The target was an HD domain-containing protein from Alphaproteobacteria, possibly one domain of a longer chain. The binder was an antibody Fv with a heavy chain (HC) and a light chain (LC), and residues were numbered sequentially along each chain. Every pose and every effect was computed, by comparing how modelled complexes scored at the interface; nothing was measured.

Target sequence: MAEHSLLVEKIFTNLNPNIDAKWQLMALLHDAPEYVIGDMISPVKAAIGTGYEALDLRLTEAIHRRFGLPAQTPSLIKKAIKAADVISAWLEAVQIAGFSQDEANKYFGKHEAALLKQFDIKLRPPKPVREDFITRAAILCARLN

Starting design: VH: QVQLVQSGAEVKKPGSSVKVSCKASGGSISELLISWVRQAPGQGLEWMGWILSEIGMTNYAQKFQGRVIITADESSNTAYMELNSLKSEDTAVYYCAKGKADDEYFIIEYIGSALDIWGQGTMVTVSS VL: DIVLTQTPLSLPVSLGDQASISCRSSQSVEYRYGNTYLHWYLQKPGQSPKLLIYKVSNRFSGVPDRFSGSGSGTDFTLKISRVEAEDLGVYFCSQTDDSGTPTFGAGTKLELK

Here is the predicted structure of the unmutated complex.
Amino acid sequence: MAEHSLLVEKIFTNLNPNIDAKWQLMALLHDAPEYVIGDMISPVKAAIGTGYEALDLRLTEAIHRRFGLPAQTPSLIKKAIKAADVISAWLEAVQIAGFSQDEANKYFGKHEAALLKQFDIKLRPPKPVREDFITRAAILCARLN
Amino acid sequence: QVQLVQSGAEVKKPGSSVKVSCKASGGSISELLISWVRQAPGQGLEWMGWILSEIGMTNYAQKFQGRVIITADESSNTAYMELNSLKSEDTAVYYCAKGKADDEYFIIEYIGSALDIWGQGTMVTVSS
Amino acid sequence: DIVLTQTPLSLPVSLGDQASISCRSSQSVEYRYGNTYLHWYLQKPGQSPKLLIYKVSNRFSGVPDRFSGSGSGTDFTLKISRVEAEDLGVYFCSQTDDSGTPTFGAGTKLELK
Repeated sequence: MAEHSLLVEKIFTNLNPNIDAKWQLMALLHDAPEYVIGDMISPVKAAIGTGYEALDLRLTEAIHRRFGLPAQTPSLIKKAIKAADVISAWLEAVQIAGFSQDEANKYFGKHEAALLKQFDIKLRPPKPVREDFITRAAILCARLN
Repeated sequence: QVQLVQSGAEVKKPGSSVKVSCKASGGSISELLISWVRQAPGQGLEWMGWILSEIGMTNYAQKFQGRVIITADESSNTAYMELNSLKSEDTAVYYCAKGKADDEYFIIEYIGSALDIWGQGTMVTVSS
Repeated sequence: DIVLTQTPLSLPVSLGDQASISCRSSQSVEYRYGNTYLHWYLQKPGQSPKLLIYKVSNRFSGVPDRFSGSGSGTDFTLKISRVEAEDLGVYFCSQTDDSGTPTFGAGTKLELK
């Protein structure tokens, strides 16, 4: 989860150079509601049902406000984050989960080979990954002014 | 289908300013890359600047830096180009145009996009 | 800024001729990840420009297949395999760099002999 979020923000920033730090931080935080909900036991998540999307939206807005971001993500930024998320899924499928490139293309689309070659995923223990996430968030928060 | 409709022709004196409007229909102006391009009589196309207002990005041609202001008003779905300190050389047709939307949603692709829908143009004449 | 030089500036043709228009940039316009934001427009008298070709070789919707674009690096070409009366007008190439600064060529007037 934290390694995925770091990868998504890295791809987002690579594809959108010179973009404002608040949008980079939104990309880093895009899965933050799942971190909060992930502390819940799985049967509780299933019992929530269709209310999960409303809870996810409320959590996203609260997290954004906590970090001093606009409550809502602009449509263009949502699209850019989603695009980075799809590329990260492609990379994780091929480099971690053992998908062929043809299989990854089928589920996550085709992407420029020069782009894909820039990112090499290495699985790490949770603590260094958590520290990197906190460090990256702090750097971006310091740039919000 | 997005359409762009511009304000009417204007006659201005040297030293004054002009503000040309570009109203969008069929889409939200804030989500569009809106470019301003002018064409002096018998001349080619000259880019002035663009705006991507939802995320607060603008870019201006250096020739016009300090004289041009490009804005957007989401409530009226209208972009504006204001050119100050007008000279006779500013006599031209002024176009707004939008960037082509593709299935790829990165900001760099919007910035690099071709201009697929153009307004009808606004003639601005600067004379004494 | 990147300068685009179009040749010829005037291209007299007969209907049915093949026409070829060159756009040459002052430096490479192949950017990150192979992206080349080079586009072609046609402007008929009294009209706004219309998009023909985007990203070097992609025909815009509704553009006949007699139009084709090609090139790389600094050298780009628009070809019309068989010129029709509706193809007459001024052709412009444009490019946009990675920072979002577009420039236009001076134009090529396609006209009857």

In the starting model, the HC covered most of the site. In CDR-H2, Glu54 lay over the target's Pro74, Ser75 and Leu76 and hydrogen-bonded to the backbone of the last two, while Ile55 packed against Trp23 and Ile77. In CDR-H3, Phe106 filled a greasy patch of Leu15, Ala83 and Ile87, with Tyr105 on Lys79, Ile107 on Asn16 and Tyr110 on Leu76. In CDR-H1, Glu31 touched Ser75. From CDR-L1 of the LC, Arg32 hydrogen-bonded to the backbone of Asn14, and Tyr33 reached Asn14, Gln118 and their neighbors. This design was the first incumbent.

### Mutant 1: HC L52K/HC I108R/LC R32L

HC L52K, HC I108R and LC R32L together were predicted to strongly destabilize the complex, so the incumbent stayed. Leu52 (CDR-H2) had only grazed the target's Leu76, and Ile108 (CDR-H3) had grazed Leu15 and Asn16. Arg32 had held the backbone of Asn14, a bond that leucine's side chain cannot make. That loss may have contributed, but the new pose was too uncertain to read, and the three effects could not be separated.

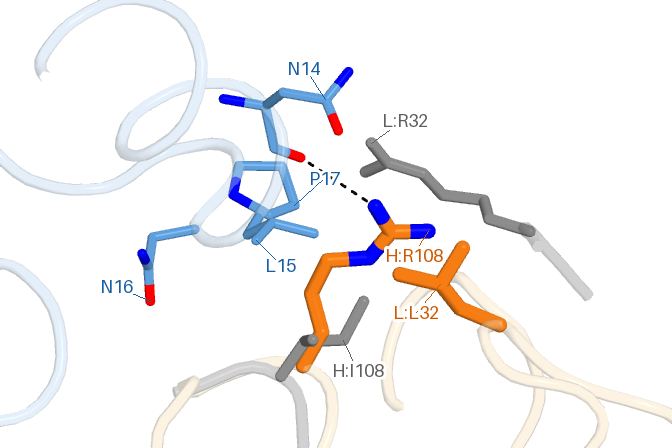
Close-up of HC I108R and LC R32L near target residues Asn14, Leu15, Asn16 and Pro17, with the old side chains gray, the new ones orange and the target's residues blue. Only one of the repeated predictions is pictured each time, with dashes for its possible hydrogen bonds; only those that persist from model to model count as bonds in the text.

### Mutant 2: HC E54R/HC I108L

HC E54R with HC I108L ranked far lower in silico than the incumbent, which was kept. Glu54 had packed on Pro74, Ser75 and Leu76 and bonded to the backbone of the latter two. Arginine is longer and reverses the charge, so it probably could not take over that role. Ile108 had made only slight contact, and I108L was a modest change. No trustworthy new pose emerged to test either idea.

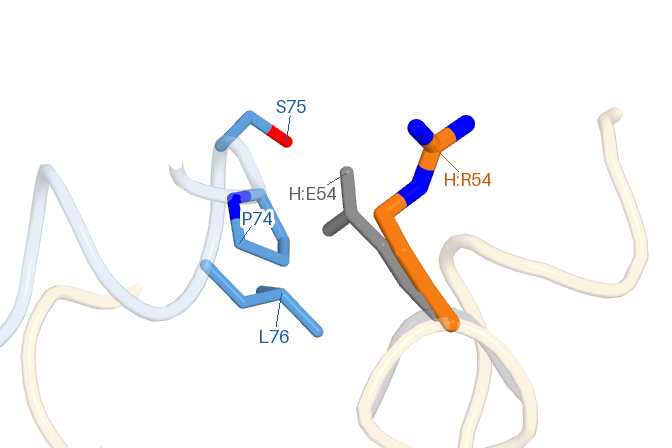
Close-up of HC E54R beside target residues Pro74, Ser75 and Leu76.

### Mutant 3: HC E31W/HC F106S

HC E31W and HC F106S were expected to hurt badly, and the incumbent remained. Phe106 had packed on the target's Leu15, Ala83 and Ile87, a hydrophobic surface formed by two helices. Serine is small and polar, so it likely left that surface poorly covered. Trp31 replaced a glutamate that had touched Ser75, but its own contribution was unknown because the modelled pose was unreliable.

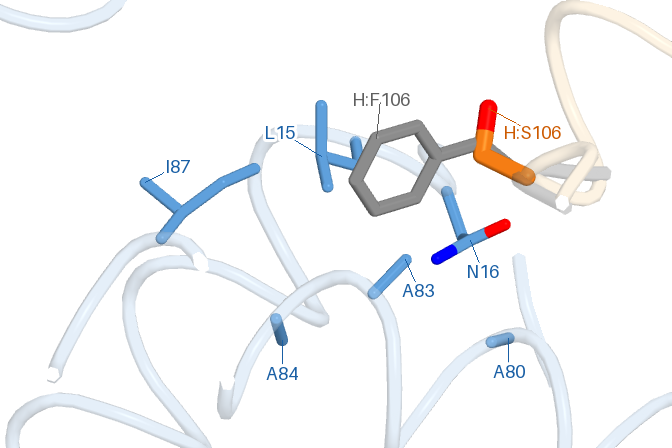
Close-up of HC F106S among target residues Leu15, Asn16, Ala80, Ala83, Ala84 and Ile87.

### Mutant 4: HC E54Q/LC Y33L/LC S99Y

HC E54Q, LC Y33L and LC S99Y together outperformed the incumbent in silico, and the triple mutant replaced it. Gln54 kept all of Glu54's contacts and added a hydrogen bond to Ser75 itself. Leu33 gave up Tyr33's hydrogen bonds to Asn14 and Gln118 but stayed packed on Leu15 and Leu115, where a purely hydrophobic side chain plausibly fits. Tyr99 (CDR-L3) only skimmed Asn18. Elsewhere, Ile55 gained Pro74 and Phe106 gained Ala80, while Tyr105 lost Lys79. The gain belonged to the set, not to any one mutation.

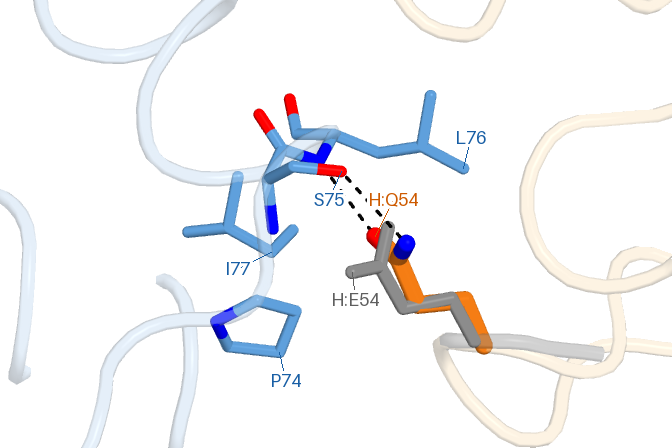
Close-up of HC E54Q beside target residues Pro74, Ser75, Leu76 and Ile77.

### Mutant 5: HC G56E/HC A114G

Adding HC G56E and HC A114G was predicted to stabilize the complex further, and this mutant became the incumbent. Gly56 (CDR-H2) had touched nothing, whereas Glu56 formed a salt bridge with the target's Lys22, a natural pairing of opposite charges. Residue 114 (CDR-H3) made no steady contact before or after. Asp103 also gained a salt bridge with Lys79, and Tyr105 packed on Lys79 again. The new charge pair is a likely reason for the gain, though A114G was never tested alone.

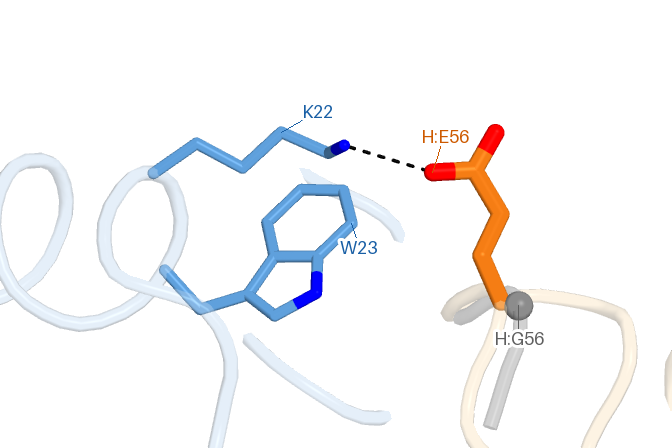
Close-up of HC G56E beside target residues Lys22 and Trp23.

### Mutant 6: HC E31S/HC Y105N

HC E31S paired with HC Y105N was expected to reduce affinity, so the incumbent was retained. Glu31 had by then only brushed Ser75, and Ser31 lost even that. Tyr105 had lain against Lys79 and Lys82; Asn105 packed on Ala83 instead and formed a backbone-to-backbone hydrogen bond with Ala80. The smaller asparagine probably covered the lysines less well than the broad tyrosine ring had.

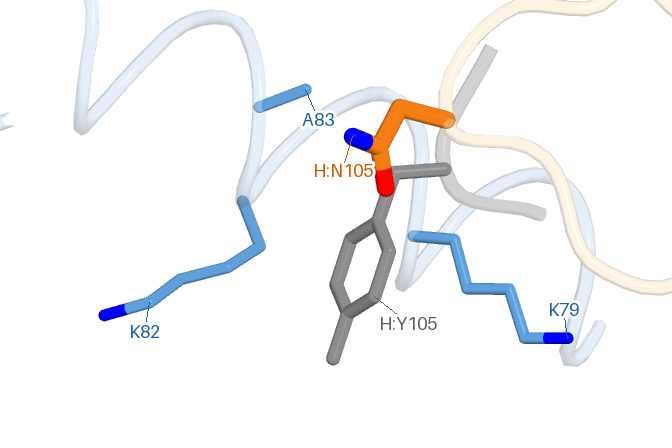
Close-up of HC Y105N beside target residues Lys79, Lys82 and Ala83.

### Mutant 7: HC E56Q/LC L33Y

With HC E56Q and LC L33Y, the mutant ranked lower than the incumbent, which stood. Gln56 merely brushed Lys22 and Trp23: without a negative charge, it could not keep the salt bridge. Tyr33 regained hydrogen bonds to Asn14 and packed on Leu15 and Leu115, yet these additions did not rescue the pair. Loss of the charge pair is a reasonable partial explanation.

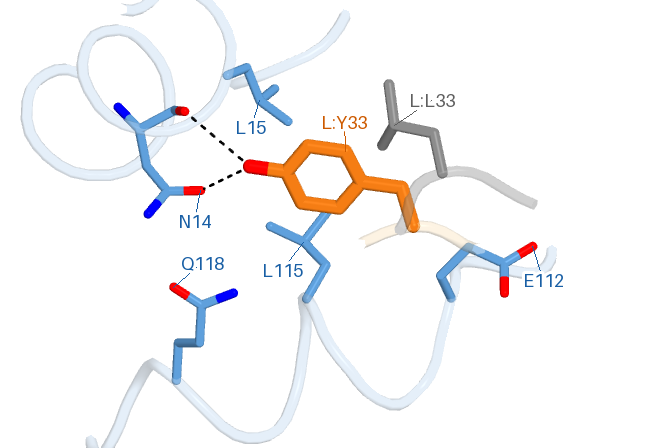
Close-up of LC L33Y beside target residues Asn14, Leu15, Glu112, Leu115 and Gln118.

### Mutant 8: HC Y105F/HC F106E/LC Y99S

HC Y105F, HC F106E and LC Y99S together were predicted to destabilize the complex severely, and the incumbent was unchanged. Phe105 left Lys79 and Lys82 for Leu15 and Ala83. Glu106 kept Leu15 but lost Ala83 and Ile87, perhaps because a charged side chain suits that greasy patch poorly. Ser99 lost the packing that Tyr99 had made on Pro17. Asp103's salt bridge with Lys79 also disappeared.

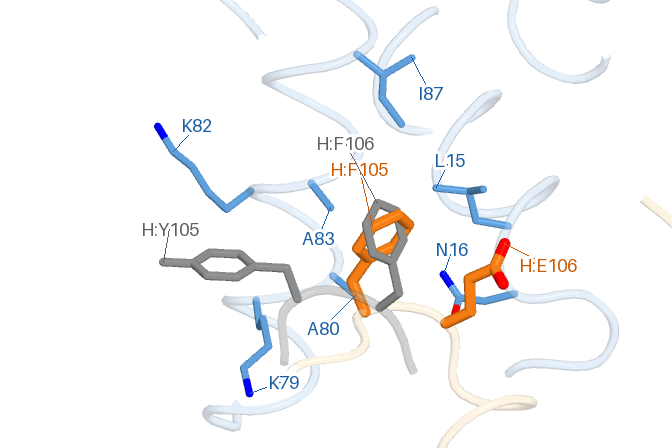
Close-up of HC Y105F and HC F106E among target residues Leu15, Asn16, Lys79, Ala80, Lys82, Ala83 and Ile87.

### Mutant 9: HC Q54E/HC E56G/HC G114A

Returning three HC positions to their starting residues, through Q54E, E56G and G114A, was expected to hurt greatly; the incumbent held. Glu54 kept its hydrogen bonds but no longer packed on Leu76. Gly56 has no side chain to pair with Lys22, and the bridge from Asp103 to Lys79 was lost as well. Losing two charge pairs plausibly weakened the complex, while residue 114 again touched nothing.

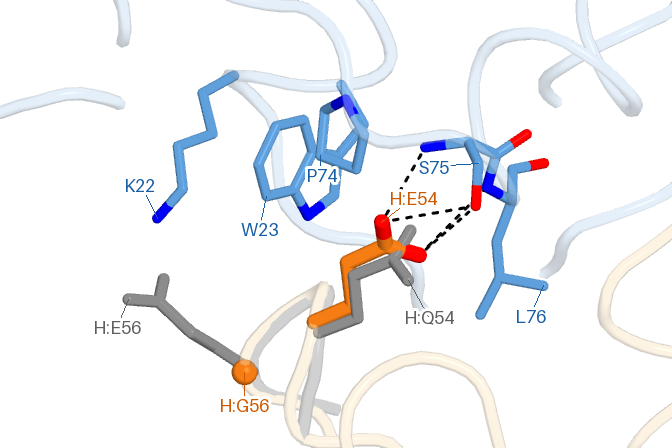
Close-up of HC Q54E and HC E56G beside target residues Lys22, Trp23, Pro74, Ser75 and Leu76.

### Mutant 10: HC Q54E/HC Y110D/LC R32Y

HC Q54E, HC Y110D and LC R32Y underperformed the incumbent by a wide margin in silico, so nothing was carried forward. Tyr110 had packed on the target's Leu76, where a small, charged aspartate seems a poor substitute. Arg32 had bonded to Asn14, backbone included, and to Gln118. The model gave no dependable pose, leaving the fate of all three sites open.

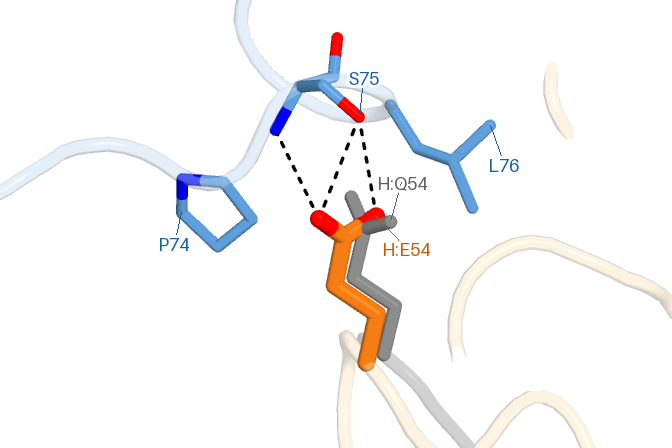
Close-up of HC Q54E beside target residues Pro74, Ser75 and Leu76.

### Mutant 11: HC Y105I/HC Y110F/LC L33Y

The combination of HC Y105I, HC Y110F and LC L33Y was predicted to destabilize the complex, and the incumbent stayed. Phe110 kept its packing on Leu76. Tyr33 touched Asn14, Leu15 and Leu115, more than Leu33 had. Ile105, however, shifted from Lys79 and Lys82 to Ala83, perhaps because it lacks tyrosine's long aromatic reach. Ile55 also lost Leu76.

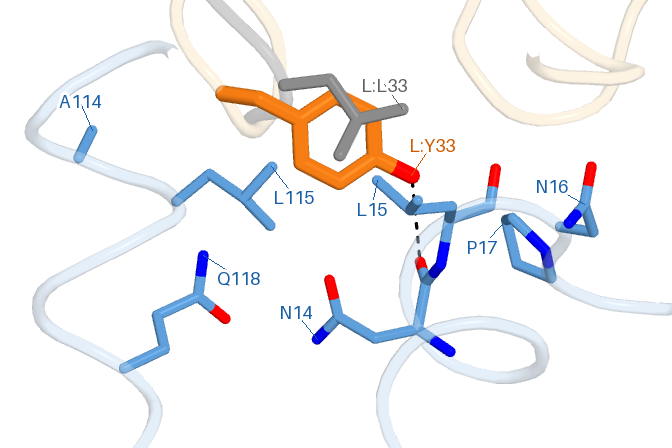
Close-up of LC L33Y, with the old binder laid onto the new pose, beside target residues Asn14, Leu15, Asn16, Pro17, Ala114, Leu115 and Gln118.

### Mutant 12: HC I107V/LC Y31E/LC R32P

HC I107V, LC Y31E and LC R32P were together expected to reduce affinity sharply, leaving the incumbent in place. Pro32 only skimmed Leu15, Glu112, Leu115 and Gln118; its side chain cannot hydrogen-bond, so Arg32's bonds to Asn14 and Gln118 were gone, a probable cost. Val107 moved from Ala80 to Asn16, also bonding there through its backbone. Residue 31 had no steady contact either way.

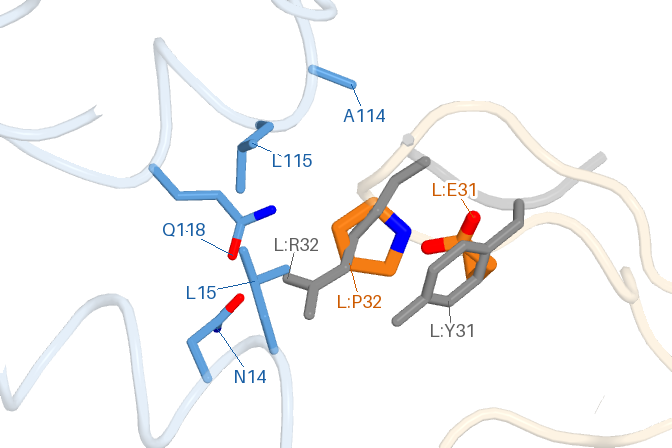
Close-up of LC R32P and LC Y31E beside target residues Asn14, Leu15, Ala114, Leu115 and Gln118.

### Mutant 13: HC Y105R/HC Y110S/LC L33V

HC Y105R, HC Y110S and LC L33V ranked lower as a set, and the incumbent was kept. Arg105 gained a salt bridge with Glu112, but abandoned Lys79 and Lys82, whose positive charge matches its own. Ser110 lost Leu76 altogether, and Val33 traded Leu15 for Glu112 and Leu115. The new salt bridge evidently did not offset the combined losses.

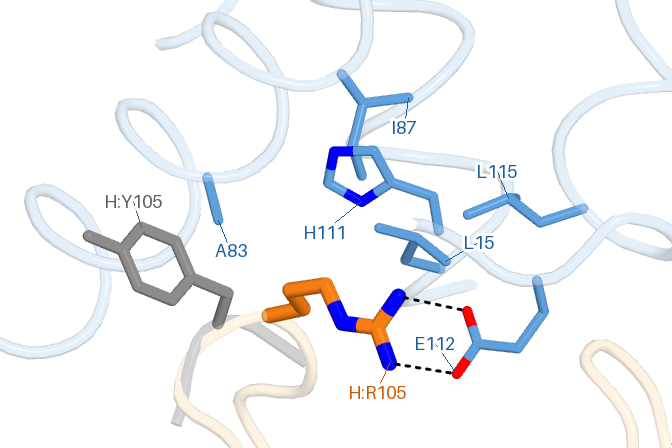
Close-up of HC Y105R, with the old binder laid onto the new pose, beside target residues Leu15, Ala83, Ile87, His111, Glu112 and Leu115.

### Mutant 14: LC G34K/LC D98I

LC G34K with LC D98I was predicted to be strongly destabilizing, and the incumbent survived. The direct contacts hardly changed: residue 34 still grazed Glu112, and residue 98 still grazed Pro17. Farther away, Asp103 lost its bridge to Lys79 and Tyr105 lost Lys82. The contacts do not show why two peripheral mutations had so large an effect.

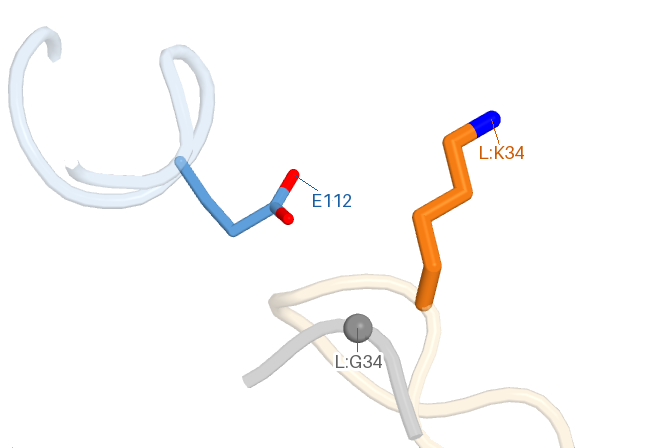
Close-up of LC G34K, with the old binder laid onto the new pose, beside target residue Glu112.

### Final design and lessons

The overall best was the mutant 5 design, carrying HC E54Q/HC G56E/HC A114G/LC Y33L/LC S99Y. It ranked far higher than the starting design.

Final design: VH: QVQLVQSGAEVKKPGSSVKVSCKASGGSISELLISWVRQAPGQGLEWMGWILSQIEMTNYAQKFQGRVIITADESSNTAYMELNSLKSEDTAVYYCAKGKADDEYFIIEYIGSGLDIWGQGTMVTVSS VL: DIVLTQTPLSLPVSLGDQASISCRSSQSVEYRLGNTYLHWYLQKPGQSPKLLIYKVSNRFSGVPDRFSGSGSGTDFTLKISRVEAEDLGVYFCSQTDDYGTPTFGAGTKLELK

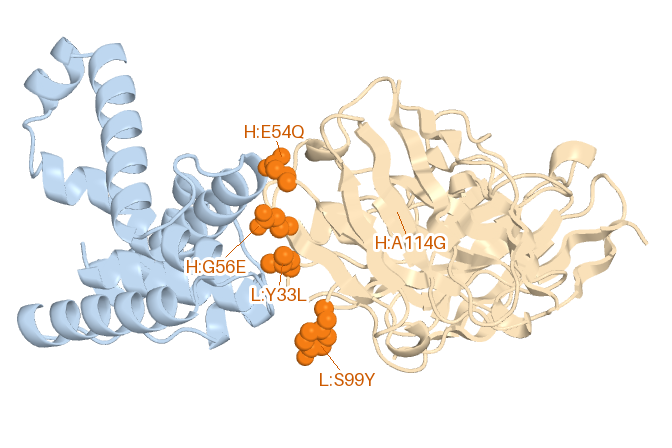
The whole final complex, with the target pale blue, the binder pale orange and the side chains that differ from the start shown as orange spheres.

The predictions favored a binder that matched three features of this target. Its Leu15, Ala83 and Ile87 patch called for a large aromatic at HC 106; serine and glutamate both appeared in much weaker mutants. Its lysines called for negative charge, with HC Glu56 facing Lys22 and Asp103 facing Lys79, and for tyrosine at HC 105, where asparagine, phenylalanine, isoleucine and arginine all came with losses. Its Pro74 to Leu76 stretch suited a polar, hydrogen-bonding side chain at HC 54, with glutamine favored over glutamate and arginine, and an aromatic at HC 110 beside Leu76.

On the LC, Arg32 was best left to hold Asn14 and Gln118, since leucine, tyrosine and proline all accompanied large drops. Leucine at LC 33 stayed in the best design, while tyrosine and valine appeared only in weaker successors. Tyr99 added packing on Pro17.

The predictions advise against placing charge in the greasy patch, removing the acid opposite Lys22, or shrinking HC Tyr110. Because every mutant combined mutations, these preferences are inferences about positions, not isolated effects.